Designing a minibinder against a DUF1877 family protein

The target is a DUF1877 family protein from Pirellulaceae, possibly a single domain of it.

Target sequence: MLGRGYYLALAREHAKRLFGMKEDAELAAFMDELKTAPEMKKSDRVLDIGSVWDPLHRIMTDGELDPSGGDFPESHIVLGGRQLHHGSDFSSILIRPDMVGFVSEALNGLKQIEVRAKFDALPASYTKPRGDKEFAELWLAVQKMRVFFDAAAENLEAVVFTVKYA

The starting binder has 79 residues: MSRRKRRLLRKFRRLIEMIRRIPSELFDEDDFEAVFRFLDLMEKLEASDDDEELDEIEEKLDELYERFQERLRRFRRRR

This is the structural model for those sequences.
Amino acid sequence: MLGRGYYLALAREHAKRLFGMKEDAELAAFMDELKTAPEMKKSDRVLDIGSVWDPLHRIMTDGELDPSGGDFPESHIVLGGRQLHHGSDFSSILIRPDMVGFVSEALNGLKQIEVRAKFDALPASYTKPRGDKEFAELWLAVQKMRVFFDAAAENLEAVVFTVKYA
Amino acid sequence: MSRRKRRLLRKFRRLIEMIRRIPSELFDEDDFEAVFRFLDLMEKLEASDDDEELDEIEEKLDELYERFQERLRRFRRRR
């Protein structure tokens, strides 16, 4: 199950609105609105990490793509936050504003050699290539996420991870 | 920094730890608003050395602590 993953940093008005949404149709429409909003892009509140979210979640947790795997704060880097969606067409996952700083700290503490070792050791359930090129792309995404989460934490914002599945 | 400011920072740390124990799935809109108030108070505390302002911060922090302590107690009780 593949898809393009995005992080959205939410100012308070957007976070309050999002937290109250109950229906997947509203949620999906709001995710699309925010991903394409010029103001969001100009303020660096949208981060596209492509398919890297999949191996990254596995690396940070138990090697599997299980939202309940691992422990806070590493579990919350990708899938471990509050699931806002109900169906299986997409995921939209909220990291509470009081947790963003802890996730940022976890990202900043990652060591490249340890992340590489975990990437190389991913179990057979991870079927994608894991060569030098793939790791370089993953590590670049981690570096971009550090900048993104540092800014969100500084601004006292919530963060959403969202991905549409094929 | 001052002994009082250090004590308030310890109170903030305890509150952060308590808030984290409340499962995100149980967080309602009022909890979310209270978290923003908490974050605002933390920012003010970091910037402040004024005694009158620190008194106000401490009062609001104590209110938030009691609020989240009650939330946590209700979460821990079985039906």
């Amino acid at each position: 199950m593949l898809g393009r993953g995005y992080y959205l940093a939410l100012a308070r008005e957007h976070a309050k609105r999002l937290f109250g949404m109950k229906e997947d149709a509203e949620l999906a429409a709001f995710m699309d609105e925010l991903k394409t909003a010029p103001e969001m892009k100009k303020s660096d509140r949208v981060l596209d990490i492509g398919s890297v979210w999949d191996p990254l979640h596995r690396i940070m947790t138990d090697g599997e793509l299980d939202p309940s795997g691992g422990d806070f704060p590493e579990s919350h880097i990708v899938l471990g936050g509050r699931q806002l969606h109900h169906g299986s067409d997409f995921s939209s996952i909220l990291i509470r504003p009081d947790m963003v700083g802890f996730v940022s700290e976890a990202l900043n503490g990652l060591k490249q050699i340890e992340v590489r070792a975990k990437f190389d050791a991913l179990p057979a359930s991870y079927t994608k290539p894991r060569g030098d090129k793939e790791f370089a792309e993953l590590w670049l995404a981690v570096q971009k996420m550090r900048v993104f989460f540092d800014a969100a934490a500084e601004n006292l914002e919530a963060v959403v991870f969202t991905v549409k599945y094929a | 920094m001052s002994r009082r400011k250090r004590r308030l920072l310890r109170k903030f740390r305890r509150l952060i730890e308590m808030i984290r124990r409340i499962p995100s799935e149980l967080f309602d809109e009022d909890d979310f608003e209270a978290v923003f108030r908490f974050l605002d108070l933390m920012e003010k505390l970091e910037a402040s050395d004024d005694d009158e302002e620190l008194d106000e911060i401490e009062e609001k922090l104590d209110e938030l602590y009691e609020r989240f302590q009650e939330r946590l107690r209700r979460f821990r009780r079985r039906r």

The site on the target includes the helical residues Arg12, Ala15, Lys16, Phe19, Met99 and Phe102, the strand residue Leu94, and the loop residues Phe72, Arg82, Arg96, Pro97, Asp98 and Leu156. The binder meets it with two helices and the loop between them. All structures and binding outcomes here come from computation, and none from measurement. Each design is one mutation of the current lead, which at first is the starting binder.

What happens on mutating the binder's phenylalanine 36 to histidine, in the second helix? The modelled interface deteriorates sharply. Phe36 rests against the target's Arg12, Ala15 and Pro97, whereas the variant cannot be placed reliably. Histidine is smaller and more polar, and probably covers this patch poorly.

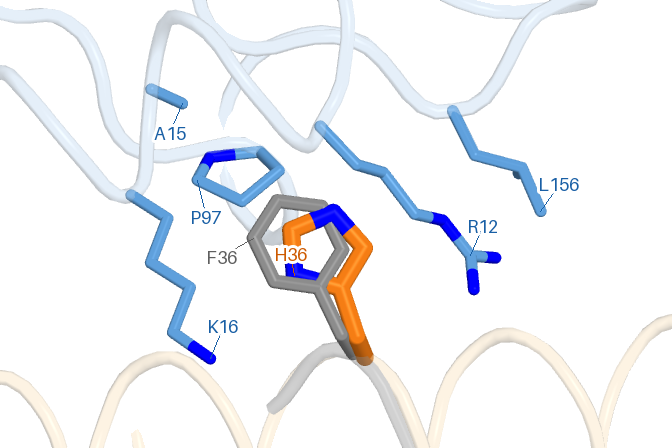
Phenylalanine 36 to histidine near the target's Arg12, Ala15 and Pro97, with the old side chain gray, the new one orange and target residues blue. Each close-up shows one of several predicted models, with close polar atoms joined by dashes; only those that persist from model to model count as bonds in the text.

How does glutamate 33 to lysine fare, a turn earlier on that helix? It brings a large predicted loss. The binder's Glu33 forms a salt bridge with the target's Lys16, and with lysine no dependable binding arrangement emerges. Facing one positive charge with another is the likely problem.

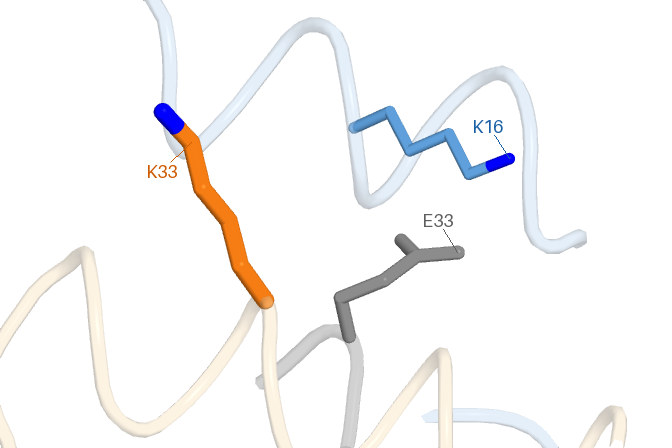
Glutamate 33 to lysine, beside the target's Lys16.

What about glutamate 33 to arginine? This design is expected to be a much weaker binder. Arginine also replaces the partner of the target's Lys16 with a like charge, and the binder's placement is again uncertain. That points to charge more than side-chain shape.

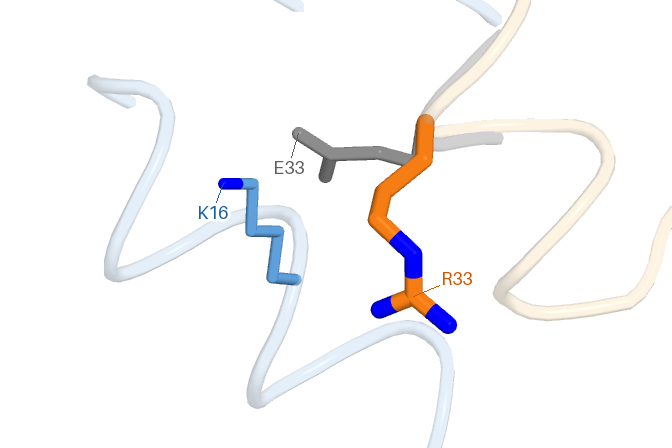
Glutamate 33 to arginine, overlaid on the earlier design's pose, with the target's Lys16.

What comes of proline 23 to arginine, in the binder's loop? The predicted loss is large. Pro23 only grazes the target's Arg96, yet the variant finds no convincing position on the target. Direct contacts do not explain this, but proline restricts the backbone and may hold the loop in shape.

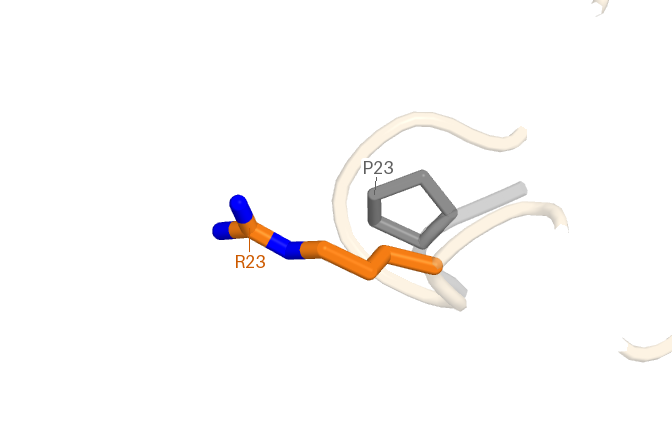
Proline 23 to arginine, with no target residue near enough to draw.

How does isoleucine 19 to methionine do, in the first helix? The modelled interface improves, and this design becomes the current lead. The backbone hydrogen bond to the target's Arg96 remains, and Met19 adds a contact with the target's Asp98. The binder's Val35 also settles against the target's Pro97. Methionine's longer, flexible chain plausibly reaches surface that branched isoleucine cannot.

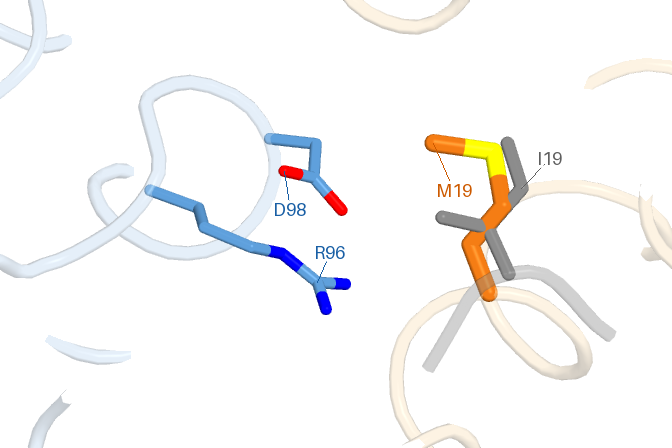
Isoleucine 19 to methionine, with the target's Arg96 and Asp98.

What is the effect of isoleucine 16 to valine, also in the first helix? A weaker binder is expected. Both side chains lie against the target's Phe102, but valine is a carbon shorter and presumably covers less of the ring.

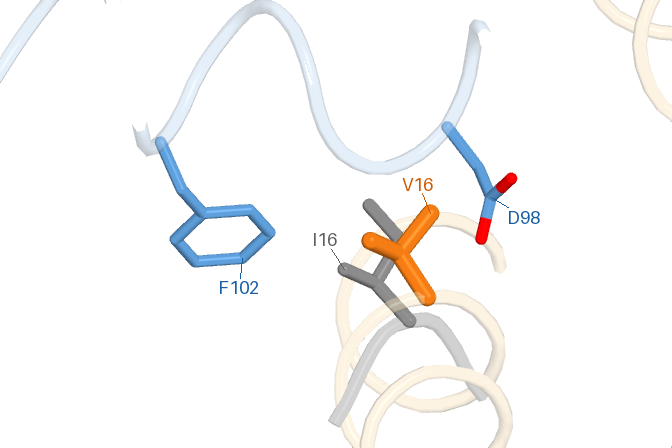
Isoleucine 16 to valine, with the target's Asp98 and Phe102.

Where does glutamate 25 to asparagine, in the loop, leave the design? It gives a predicted loss. Glu25 only brushes the target's Arg82, and Asn25 is similarly marginal beside the target's Gly81, Arg82 and Gln83. Such light contacts explain little, though removing a negative charge near arginine may cost some attraction.

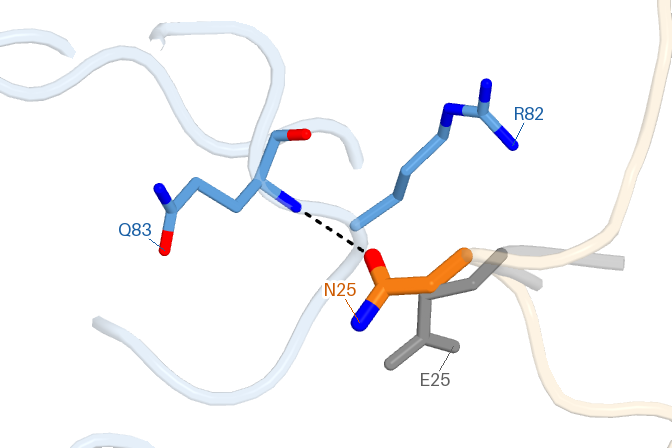
Glutamate 25 to asparagine, near the target's Arg82 and Gln83.

How does glutamate 33 to glutamine turn out? The modelled interface deteriorates. The salt bridge to the target's Lys16 disappears, and Gln33 makes no lasting contact in its place. The setback is smaller than with lysine or arginine, consistent with a neutral residue giving up attraction without adding repulsion.

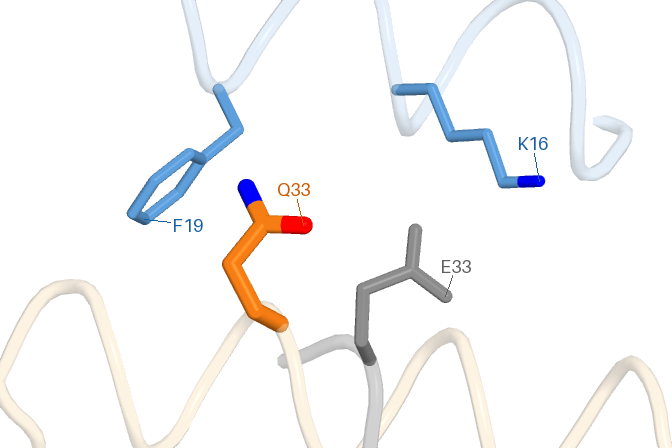
Glutamine in place of glutamate 33, with the target's Lys16 and Phe19.

What follows from arginine 20 to valine, in the first helix? There is a predicted gain, so the current lead now carries Met19 and Val20. Arg20 leans on the target's Phe72, while Val20 nestles among Phe72, Asp98, Met99 and Phe102. A compact nonpolar group seems to suit this largely hydrophobic patch. The binder's Ile16 also gains contact with the target's Asp98, and its Met42 with the target's Leu156. The salt bridge from the binder's Glu33 to the target's Lys16 is lost, so that pairing is evidently dispensable here.

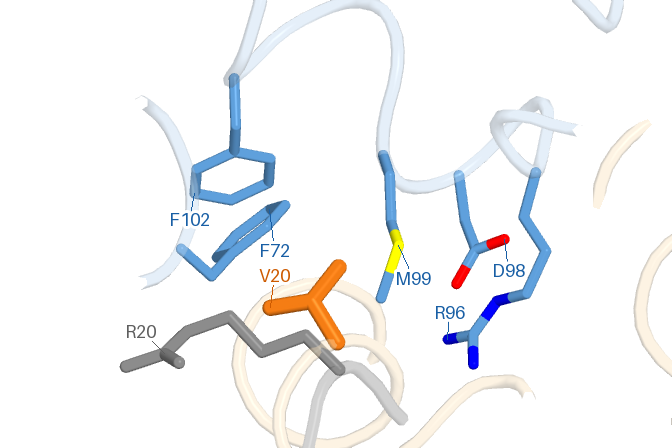
Arginine 20 to valine, with the target's Phe72, Arg96, Asp98, Met99 and Phe102.

What does proline 23 to phenylalanine do in the loop? The modelled interface deteriorates badly. Like proline, Phe23 scarcely reaches the target's Arg96, but its neighbours suffer. The binder's Ile22 loses its backbone hydrogen bond to Arg96, and its Ser24 loses both a backbone hydrogen bond and packing with the target's Arg82. New contacts from the binder's Phe27 and Phe32 to the target helix bearing Phe19 do not compensate. Both replacements of Pro23 thus suggest that it shapes the loop.

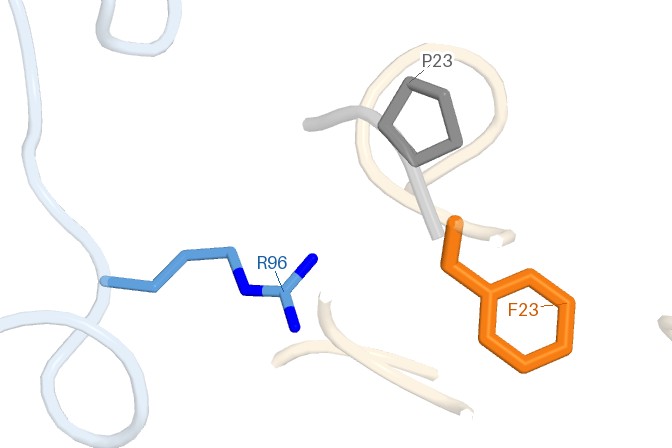
Proline 23 to phenylalanine, with the target's Arg96.

How does phenylalanine 27 to tryptophan, further along the loop, compare? It is expected to bind far more weakly. Trp27 keeps the backbone hydrogen bond to the target's Arg82 and still lies against Arg96. However, the binder's Ile16 and Val20 lose touch with the target's Asp98, and its Met42 with the target's Leu156. The larger ring may nudge both helices out of position.

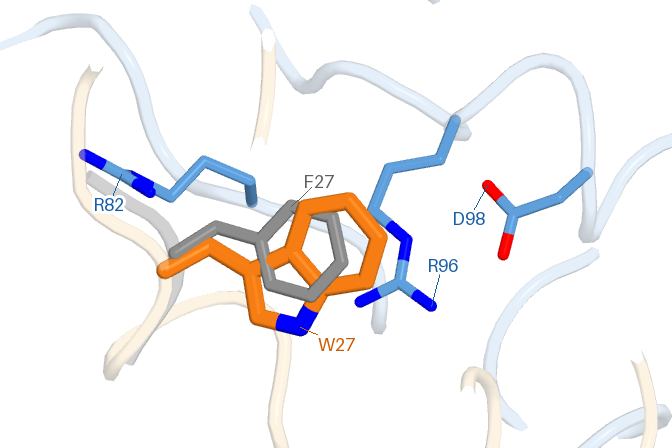
Phenylalanine 27 to tryptophan, with the target's Arg82, Arg96 and Asp98.

What results from phenylalanine 32 to tyrosine, in the second helix? A large loss is predicted. In the current lead, Phe32 sits among the target's Phe19, Arg82, Leu94 and Arg96. Tyr32 keeps Phe19 and Arg96 and hydrogen-bonds to Arg82, but leaves Leu94. The binder's Asp40 gains a salt bridge to the target's Lys16, while its Ile16, Phe36 and Leu39 part from the target's Phe102, Arg12 and Leu156, respectively. Accommodating the hydroxyl apparently costs more packing than the new polar bonds repay.

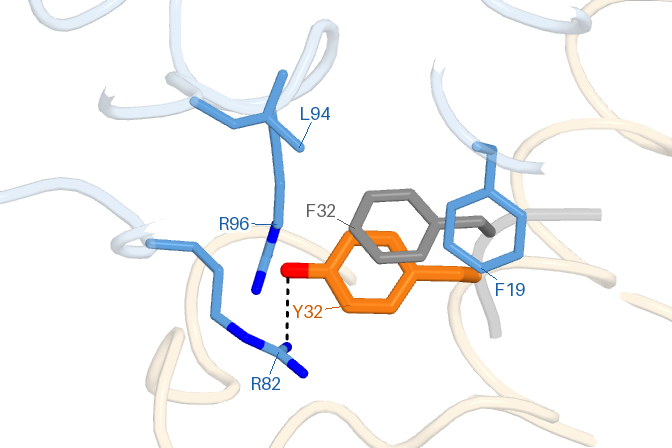
Phenylalanine 32 to tyrosine, with the target's Phe19, Arg82, Leu94 and Arg96.

And phenylalanine 36 to serine? The modelled interface deteriorates greatly. Phe36 now covers the target's Arg12, Ala15 and Lys16, and with serine the binder has no well-defined placement. As with histidine, the likely cause is the loss of a broad nonpolar face that can rest on alanine and the carbon stems of charged side chains.

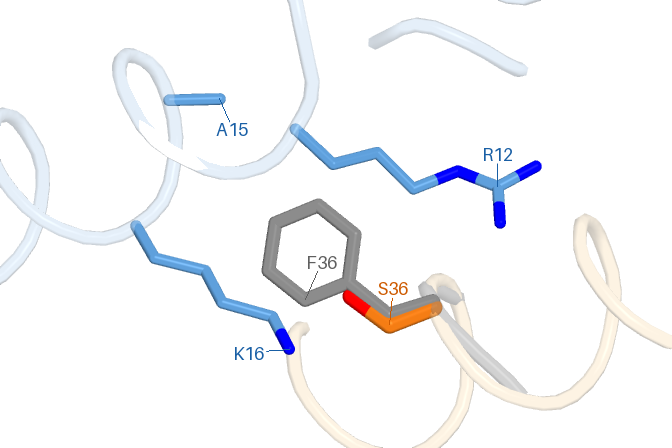
Phenylalanine 36 to serine, overlaid on the earlier design's pose, with the target's Arg12, Ala15 and Lys16.

What happens with isoleucine 16 to proline? The result is a predicted loss. Ile16 touches the target's Asp98 and Phe102, but Pro16 retains only Phe102, and the binder's Met42 leaves the target's Leu156. Like valine, proline has less reach than isoleucine, and it may also distort the helix.

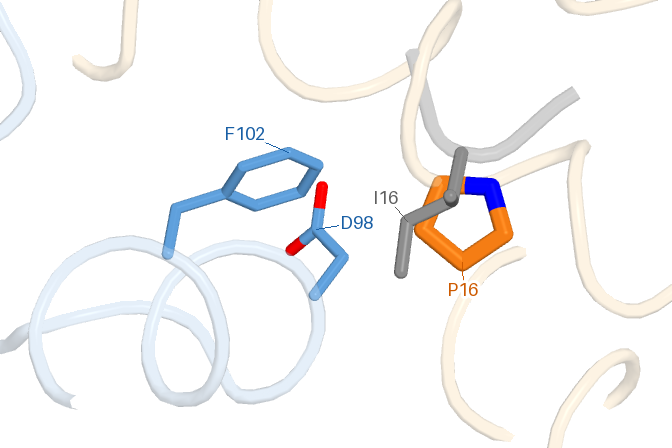
Isoleucine 16 to proline, with the target's Asp98 and Phe102.

How does phenylalanine 27 to glutamate fare? A much weaker binder is expected. Phe27 lies against the target's Arg96 and bonds through its backbone to Arg82, while the variant yields no trustworthy complex. Although those arginines might seem to invite an acid, this result and the tryptophan one suggest that the position needs a ring of the right size.

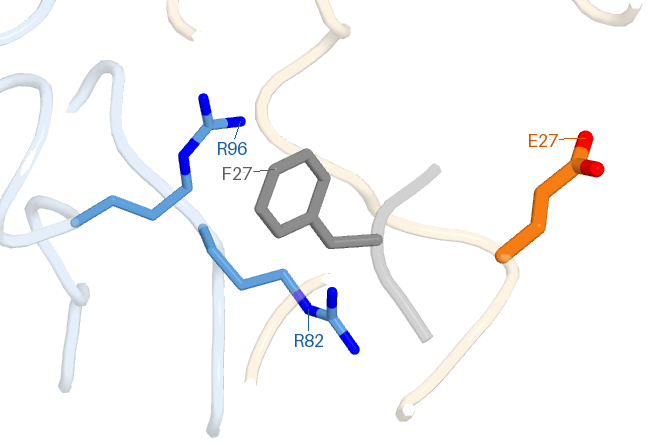
Phenylalanine 27 to glutamate, overlaid on the earlier design's pose, with the target's Arg82 and Arg96.

What comes of glutamate 29 to methionine, in the second helix? The modelled interface improves, making this design the current lead. Both residues contact the target's Phe19, but nonpolar methionine is probably a better partner for the aromatic ring. The binder's Phe32 also exchanges its contact with the target's Arg96 for Ala15, Lys16 and Pro97.

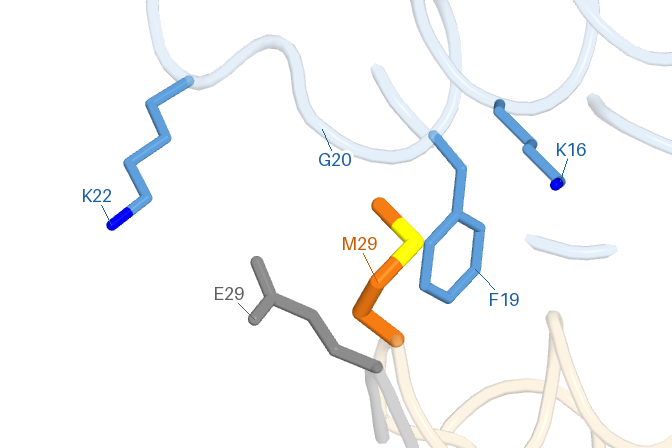
Glutamate 29 to methionine, with the target's Lys16, Phe19, Gly20 and Lys22.

Which design is best overall? It is the one combining isoleucine 19 to methionine, arginine 20 to valine and glutamate 29 to methionine. Its interface is modelled with confidence, and it is expected to be a much stronger binder than the starting design.

Final sequence: MSRRKRRLLRKFRRLIEMMVRIPSELFDMDDFEAVFRFLDLMEKLEASDDDEELDEIEEKLDELYERFQERLRRFRRRR

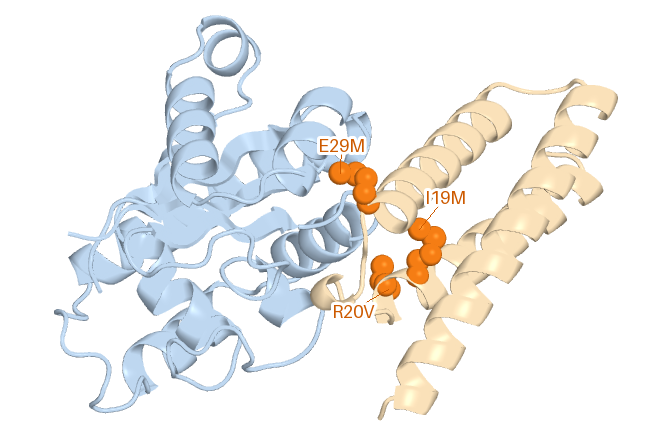
The whole final complex, with the target pale blue, the binder pale orange and the mutated side chains as orange spheres.

So what does this target want from a binder? On the first helix, the predictions favor nonpolar side chains: Ile16, Met19 and Val20 together cover the target's Phe72, Asp98, Met99 and Phe102. On the second, they favor Met29 against the target's Phe19, with Phe32 and Phe36 spanning the surface from that target helix to Pro97. The binder's Val35, Leu39 and Glu43 extend the contact over the target's Pro97, Asp98 and Leu156, and its Asp40 pairs with the target's Arg12, though these positions are untested.

In the binder's loop, the predictions favor keeping Pro23, Glu25 and Phe27, along with the backbone hydrogen bonds to the target's Arg82 and Arg96. Glutamate is the best residue tried at position 33, although it ends up resting against the target's Lys16 without a salt bridge. The predictions argue against a positive charge there, shorter side chains at binder position 16, more polar replacements for Phe27, Phe32 or Phe36, and a bulkier ring at position 27.